User: What is the target, and where does the binder sit?

Target sequence: MEAGIVTALLEILNNKKLGMVDEALSIFLLLASHPSCRSEVGTTSFVEIIVQIIKEGTPKNKECALSVLLELGLNNNSLMVHALGFGLHEHLSDIAKTGTSRAQRKANSLIQLSRKCS

Starting design, a 74-residue minibinder: SLKEKLKGWEILIEIAKKLKEIIKNFPDKYNISFELFDDNDDDEDSSHPLSALELAKYILKKMERKEKKLKKLA

Here is the predicted structure of the unmutated complex.
Amino acid sequence: MEAGIVTALLEILNNKKLGMVDEALSIFLLLASHPSCRSEVGTTSFVEIIVQIIKEGTPKNKECALSVLLELGLNNNSLMVHALGFGLHEHLSDIAKTGTSRAQRKANSLIQLSRKCS
Amino acid sequence: SLKEKLKGWEILIEIAKKLKEIIKNFPDKYNISFELFDDNDDDEDSSHPLSALELAKYILKKMERKEKKLKKLA
Repeated sequence: MEAGIVTALLEILNNKKLGMVDEALSIFLLLASHPSCRSEVGTTSFVEIIVQIIKEGTPKNKECALSVLLELGLNNNSLMVHALGFGLHEHLSDIAKTGTSRAQRKANSLIQLSRKCS
Repeated sequence: SLKEKLKGWEILIEIAKKLKEIIKNFPDKYNISFELFDDNDDDEDSSHPLSALELAKYILKKMERKEKKLKKLA
């Protein structure tokens, strides 16, 4: 199975000095789009890392992290609750106002989704 | 370290190759659009949605290019 793949990707995300955050997030996005892989990706540890990237990442990091979170959260209310517990809503509001066009669209989609999960 | 970066890229490239093959074999299950960002893309509004297979190919090509550059430095 791909359990070792997710672990390896998480290690790469945690080591931001490698300069591979965008590429690793893009791979997570592909994994999140597959139903059988999605459950392996959406762990509490992963959600915490994603919210941290949304908070502190580069504009490109944020766009990609928002995409990954949106894909995972569409069918996983528990994941969205965990993300909200890490302070997600305030950061989404800021991005929806001042982010890039792509980031604004994704932030607004997540705001809508979070309302359904509360 | 440079050695640690090369190992990281090798791992990502291997994963991307596996995902590309899976997506190629099951295109209907991955038929969703992605907005891709690129370091060279200066025009946000002109971003082009990609299929999962197109994204996998793009990511793989980008990573292989970066790996080649890093190997030249080593």

Advisor: The target is a U-box domain-containing protein from flowering plants, possibly just one domain. The site is mostly helical, with hydrophobic I27, L29 and L30 flanked by polar residues such as E23, H34 and E71. The binder meets it with two helices and the loop between them. All structures here are computed, as is every verdict on binding; nothing is measured. Each mutant is compared with the parent, the best design so far.

User: I22→K: good idea or bad idea for binding?

Advisor: Neither; predicted binding holds steady. I22, in the binder's first helix, has no lasting target contact. Lysine forms a salt bridge with target E2, but binder F34 leaves target L30. The parent stays.

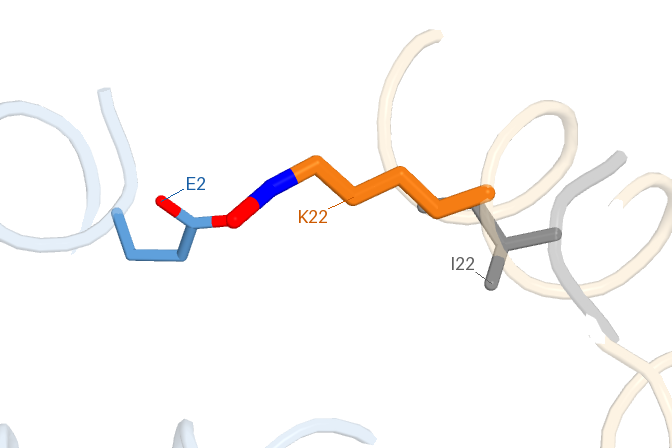
I22→K beside target E2, with the old side chain gray, the new one orange and target residues blue. Here and below, any dashes link polar atoms that lie close in one sampled model; a bond that most other predictions lack is treated as absent in the text.

User: Would N31→S hurt the binder's grip?

Advisor: No, it should hold steady. Neither residue keeps a target contact at this loop position, and the mutation is not kept.

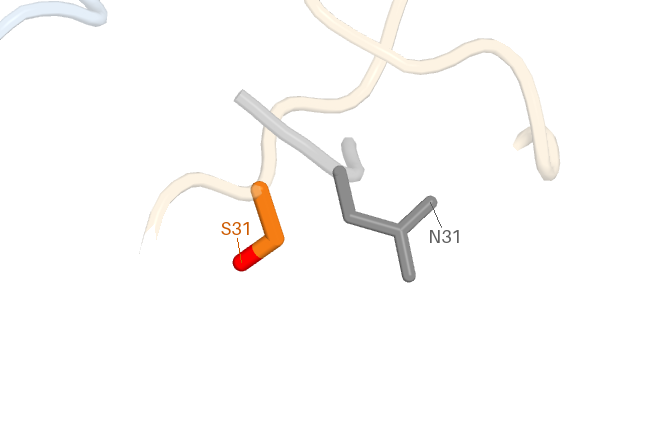
N31→S, with no target residue close enough to draw.

User: Is M63→F worth pursuing?

Advisor: Yes, it is predicted to bind better and becomes the parent. Both side chains pack from the second helix against target E23 and I27. The rigid ring may cover that surface better than flexible methionine, even though binder K5 and F34 lose contact with target L18 and L30, respectively.

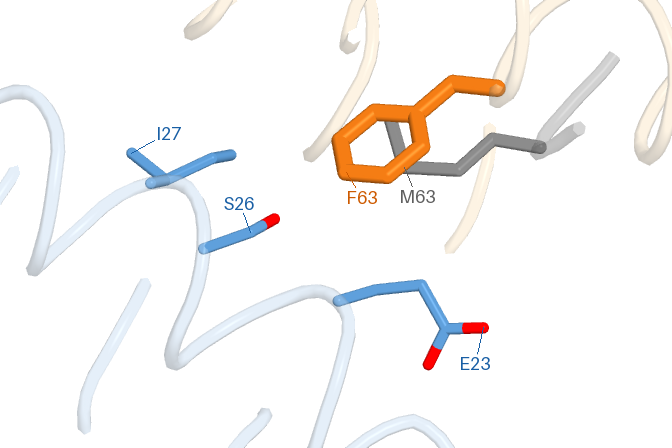
M63→F with target E23, S26 and I27.

User: Before I order Y30→L/I59→P/F63→L, does it hurt binding?

Advisor: Yes, predicted binding suffers badly, so the parent stays. Binder Y30 lies against target S33 and H34, I59 against S26, and F63 against E23 and I27, but the mutant has no reliable placement. Proline plausibly disrupts the second helix, although two aromatic rings disappear too, so the blame cannot be assigned.

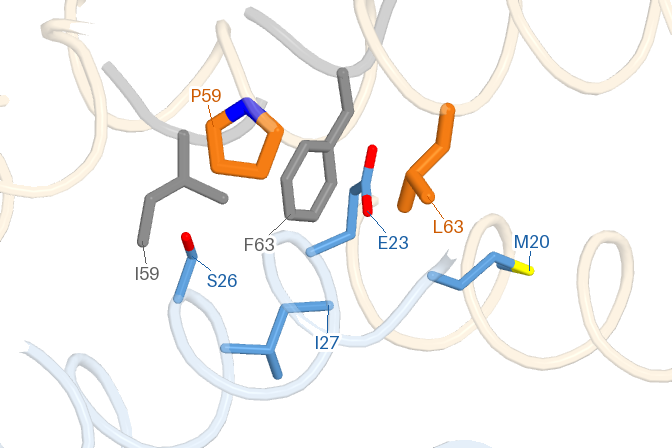
F63→L and I59→P with target M20, E23, S26 and I27.

User: W9→Y/K18→I/Y30→F: good idea or bad?

Advisor: Good idea: computed affinity rises, and all three carry forward. In the first helix, Y9 keeps tryptophan's packing on target M20 and E23 and adds a hydrogen bond to E23. Binder position 18 makes no steady contact either way, and F30 still rests on target S33 and H34. Binder S33 also gains a hydrogen bond to target E71. The new bonds may help, but no mutation is tested alone.

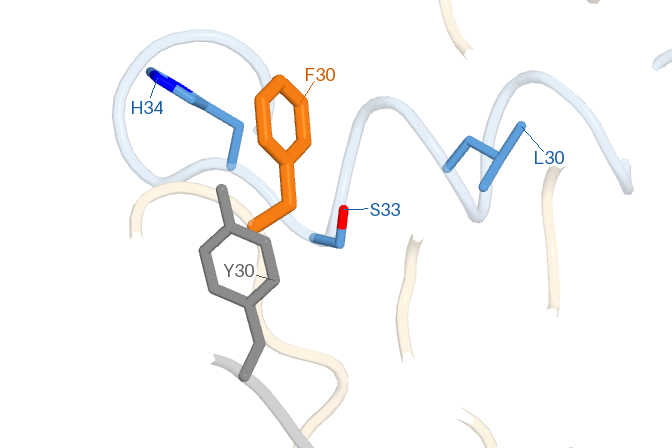
Y30→F with target S33, H34 and L30, the old binder overlaid on the new pose.

User: Would K5→I/K29→S/F37→V weaken the grip?

Advisor: No, little change is expected. Isoleucine in the first helix packs on target L18 as lysine does. In the binder's loop, position 29 still only grazes target S33 to P35, and 37 has no stable partner. Binder S33 loses its hydrogen bond to target E71. The parent stays.

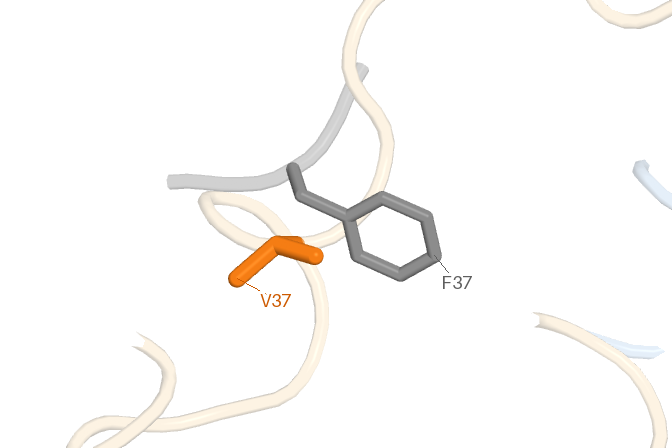
F37→V, with no target residue near enough to show.

User: Is F34→K worth pursuing?

Advisor: Yes, it binds better in the prediction and is the new parent. The loop's F34 packs on target L70, E71 and L74, whereas lysine holds no steady contact. Binder E35 now packs on target L74, and binder L36 on L70, so removing the ring may let its neighbors settle better.

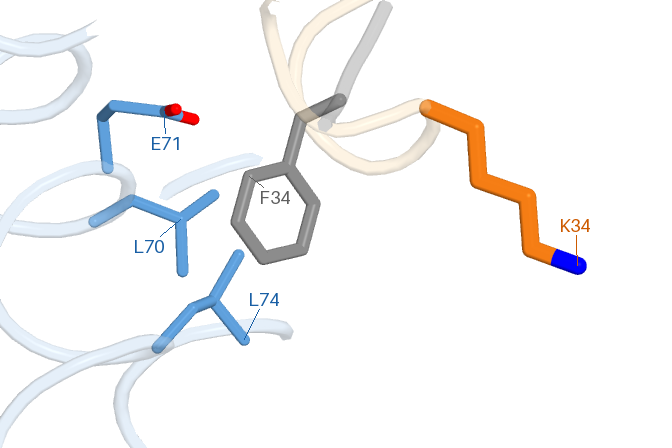
F34→K with target L70, E71 and L74.

User: Before L55→F goes on the order sheet, does it hurt?

Advisor: No, it is predicted to be essentially neutral and is not kept. This second-helix leucine already packs on target L29 and L30. The ring also reaches target S26, and binder L12, I15 and I59 pick up target I27, but binder D38 loses its salt bridge to target R102. Extra packing brings no clear net gain.

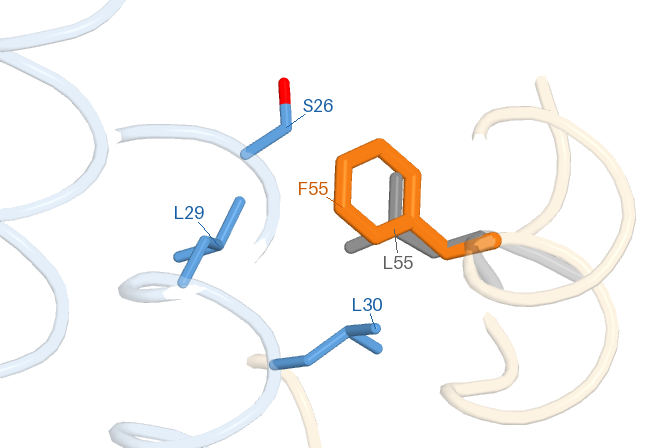
L55→F with target S26, L29 and L30.

User: E44→P: good or bad for binding?

Advisor: Neither, by the prediction. Both residues lack a steady target contact, and the loop apparently tolerates proline here. The parent is unchanged.

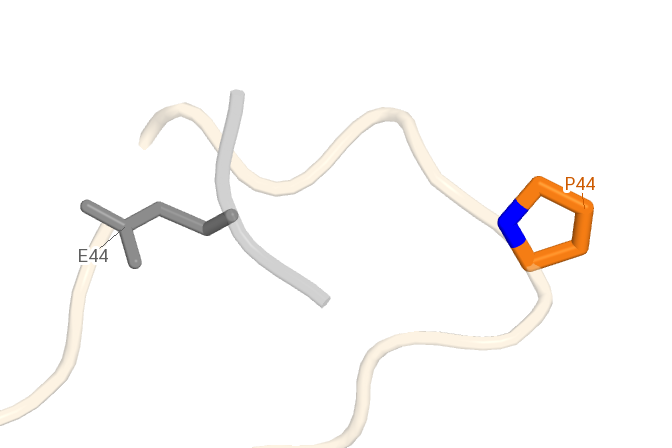
E44→P, the old binder overlaid on the new pose, with no target residue in range.

User: Would S46→A loosen the binder's hold?

Advisor: No, it should stay about the same. Neither serine nor alanine engages the target from this loop position, so the parent stays.

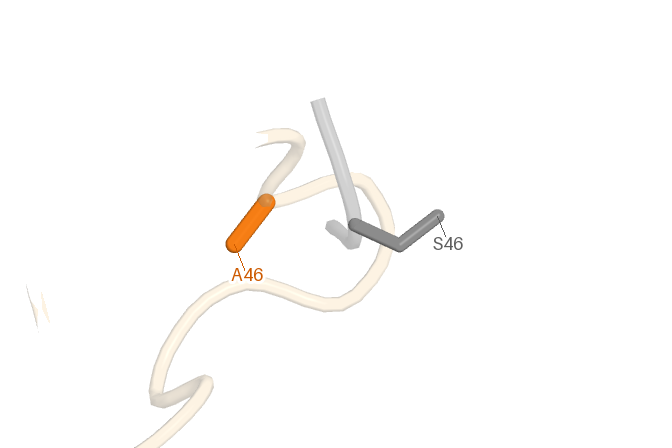
S46→A, with no target residue close enough to draw.

User: Is K5→V/A16→W/I59→Q worth pursuing?

Advisor: No, it is predicted to bind far worse and is dropped. Valine only brushes target L18, where lysine packs. Tryptophan, replacing a first-helix alanine that hardly reaches target I27, presses on I27 and L30. Glutamine gives up isoleucine's packing on target S26 and L30. The binder shifts, with its Y9 losing target E23 and its L19 losing L30. Added bulk or lost hydrophobic packing could be responsible; this mutant cannot separate them.

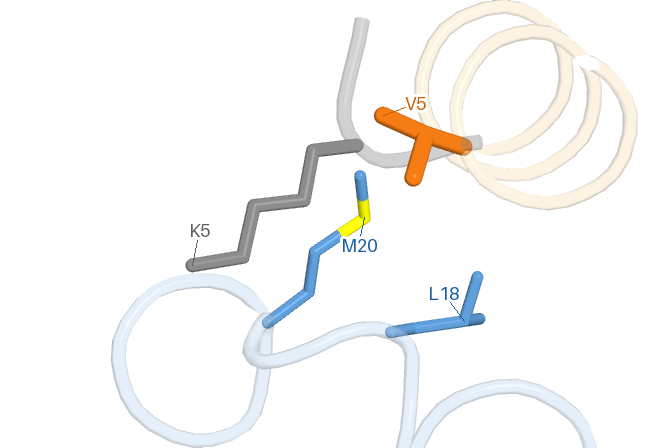
K5→V with target L18 and M20.

User: Before I order K5→I alone, does it hurt?

Advisor: No, it is computed to be neutral. Isoleucine only skims target L18 and M20, and the bridge from binder D38 to target R102 disappears. Lysine's packing on L18 seems dispensable, but the parent stays.

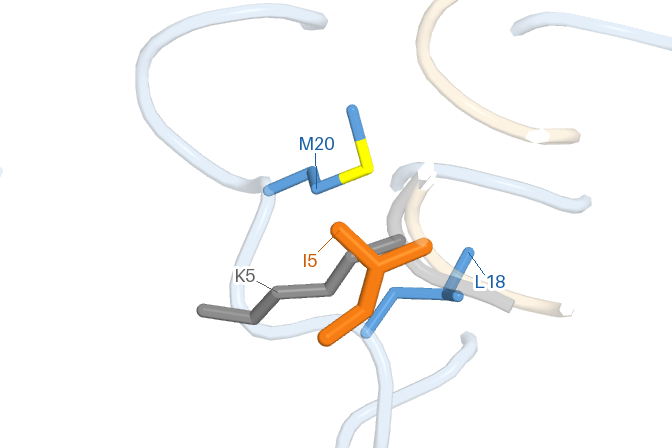
K5→I with target L18 and M20.

User: K29→S alone: good idea or bad?

Advisor: Neither; modelled binding holds steady. Both residues just graze target S33, H34 and P35, so shortening the side chain probably sacrifices little. Binder D38 again loses its bridge, and the parent stays.

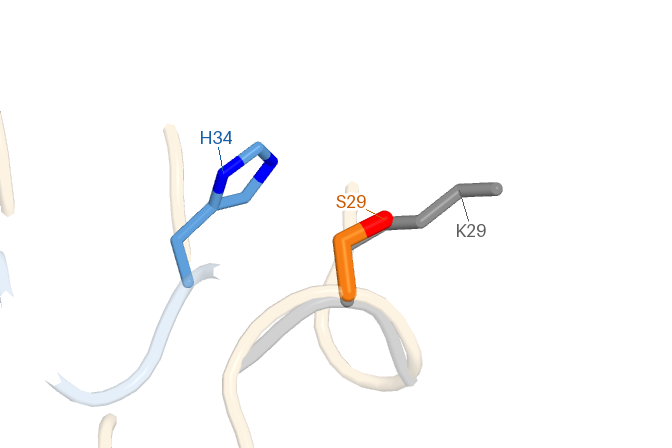
K29→S beside target H34.

User: Would L36→N hurt the grip?

Advisor: No, it should hold. The loop's leucine packs on target L29, S67, L70 and E71. Asparagine still touches S67 and hydrogen-bonds to its backbone, and to target E71 and K106. Binder D42 replaces D38 in bridging target R102. Polar contacts seem to compensate for lost packing, but the parent remains.

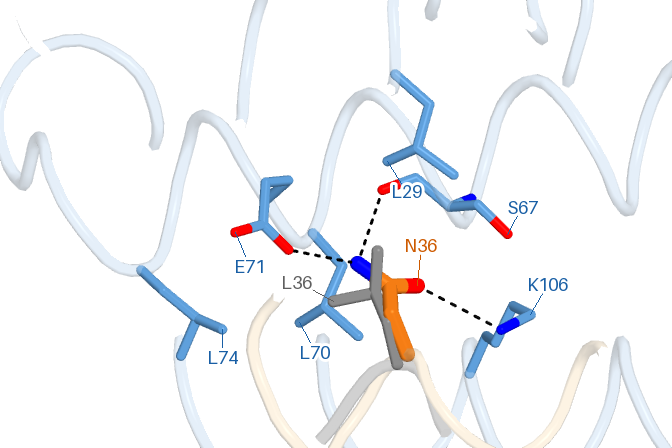
L36→N with target L29, S67, L70, E71, L74 and K106.

User: Is D45→K worth pursuing?

Advisor: Not for binding, which is predicted to be unchanged. The charge reverses at a loop position with no steady target partner before or after. It is not kept.

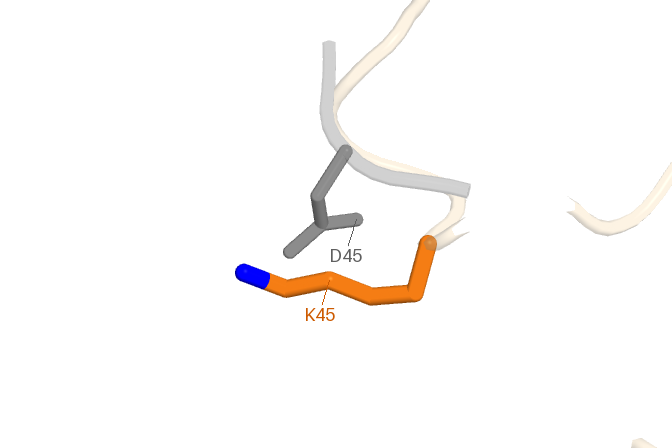
D45→K, the old binder overlaid on the new pose, with no target residue in range.

User: Before I order F30→H/D41→E/E44→Q, does it hurt?

Advisor: Yes, predicted binding suffers, and the parent stays. Binder F30 packs on target H34, whereas histidine hydrogen-bonds to target E71. The binder shifts, breaking the hydrogen bonds from its N31 to target S33 and from its S33 to target E71. Binder positions 41 and 44 have no steady contacts either way, so histidine is the likeliest cause, though it is not isolated.

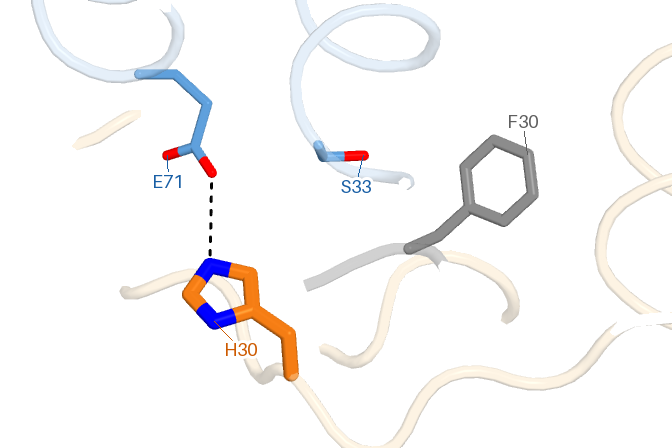
F30→H with target S33 and E71, the old binder overlaid on the new pose.

User: E44→K: good idea or bad?

Advisor: Neither; expected binding is about the same. Like glutamate, lysine finds no lasting target partner here. Binder D38 loses its bridge to target R102, and the parent stays.

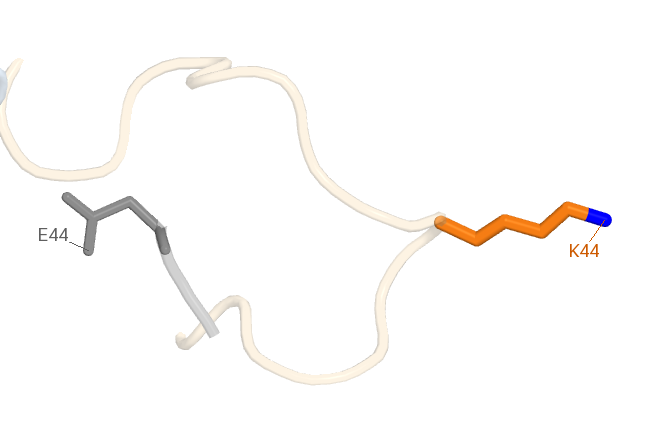
E44→K, the old binder overlaid on the new pose, with no target residue in range.

User: Which design is best overall?

Advisor: The one carrying W9→Y/K18→I/Y30→F/F34→K/M63→F. It is predicted to bind far better than the starting design, with a confidently modelled interface.

Final sequence: SLKEKLKGYEILIEIAKILKEIIKNFPDKFNISKELFDDNDDDEDSSHPLSALELAKYILKKFERKEKKLKKLA

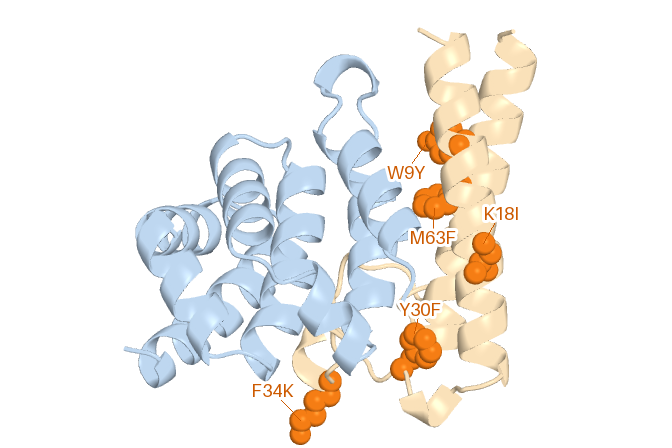
The final complex, target pale blue and binder pale orange, with side chains that differ from the start as orange spheres.

User: What does this target want from a binder?

Advisor: The predictions favor hydrophobic side chains along the target's helices: binder L12 on target I12, I15 on I5 and L9, L19 on L30 and L31, and L55 and I59 on L30. Around target E23, they favor phenylalanine over methionine at binder position 63, with Y9 supplying a hydrogen bond and K66 a salt bridge.

In the binder's loop, the favored design has an aromatic ring at 30 against target H34, hydrogen bonds from N31 and S33, and lysine rather than phenylalanine at 34. Position 36 accepts leucine or asparagine. Binder D38 pairs with target R102 and R105, though losing the R102 bridge has little predicted cost, and the single mutations at binder positions 44 to 46 make little difference.

The predictions argue against proline or glutamine at binder position 59, tryptophan at 16, and leucine or histidine at 30, although each appears only alongside other mutations.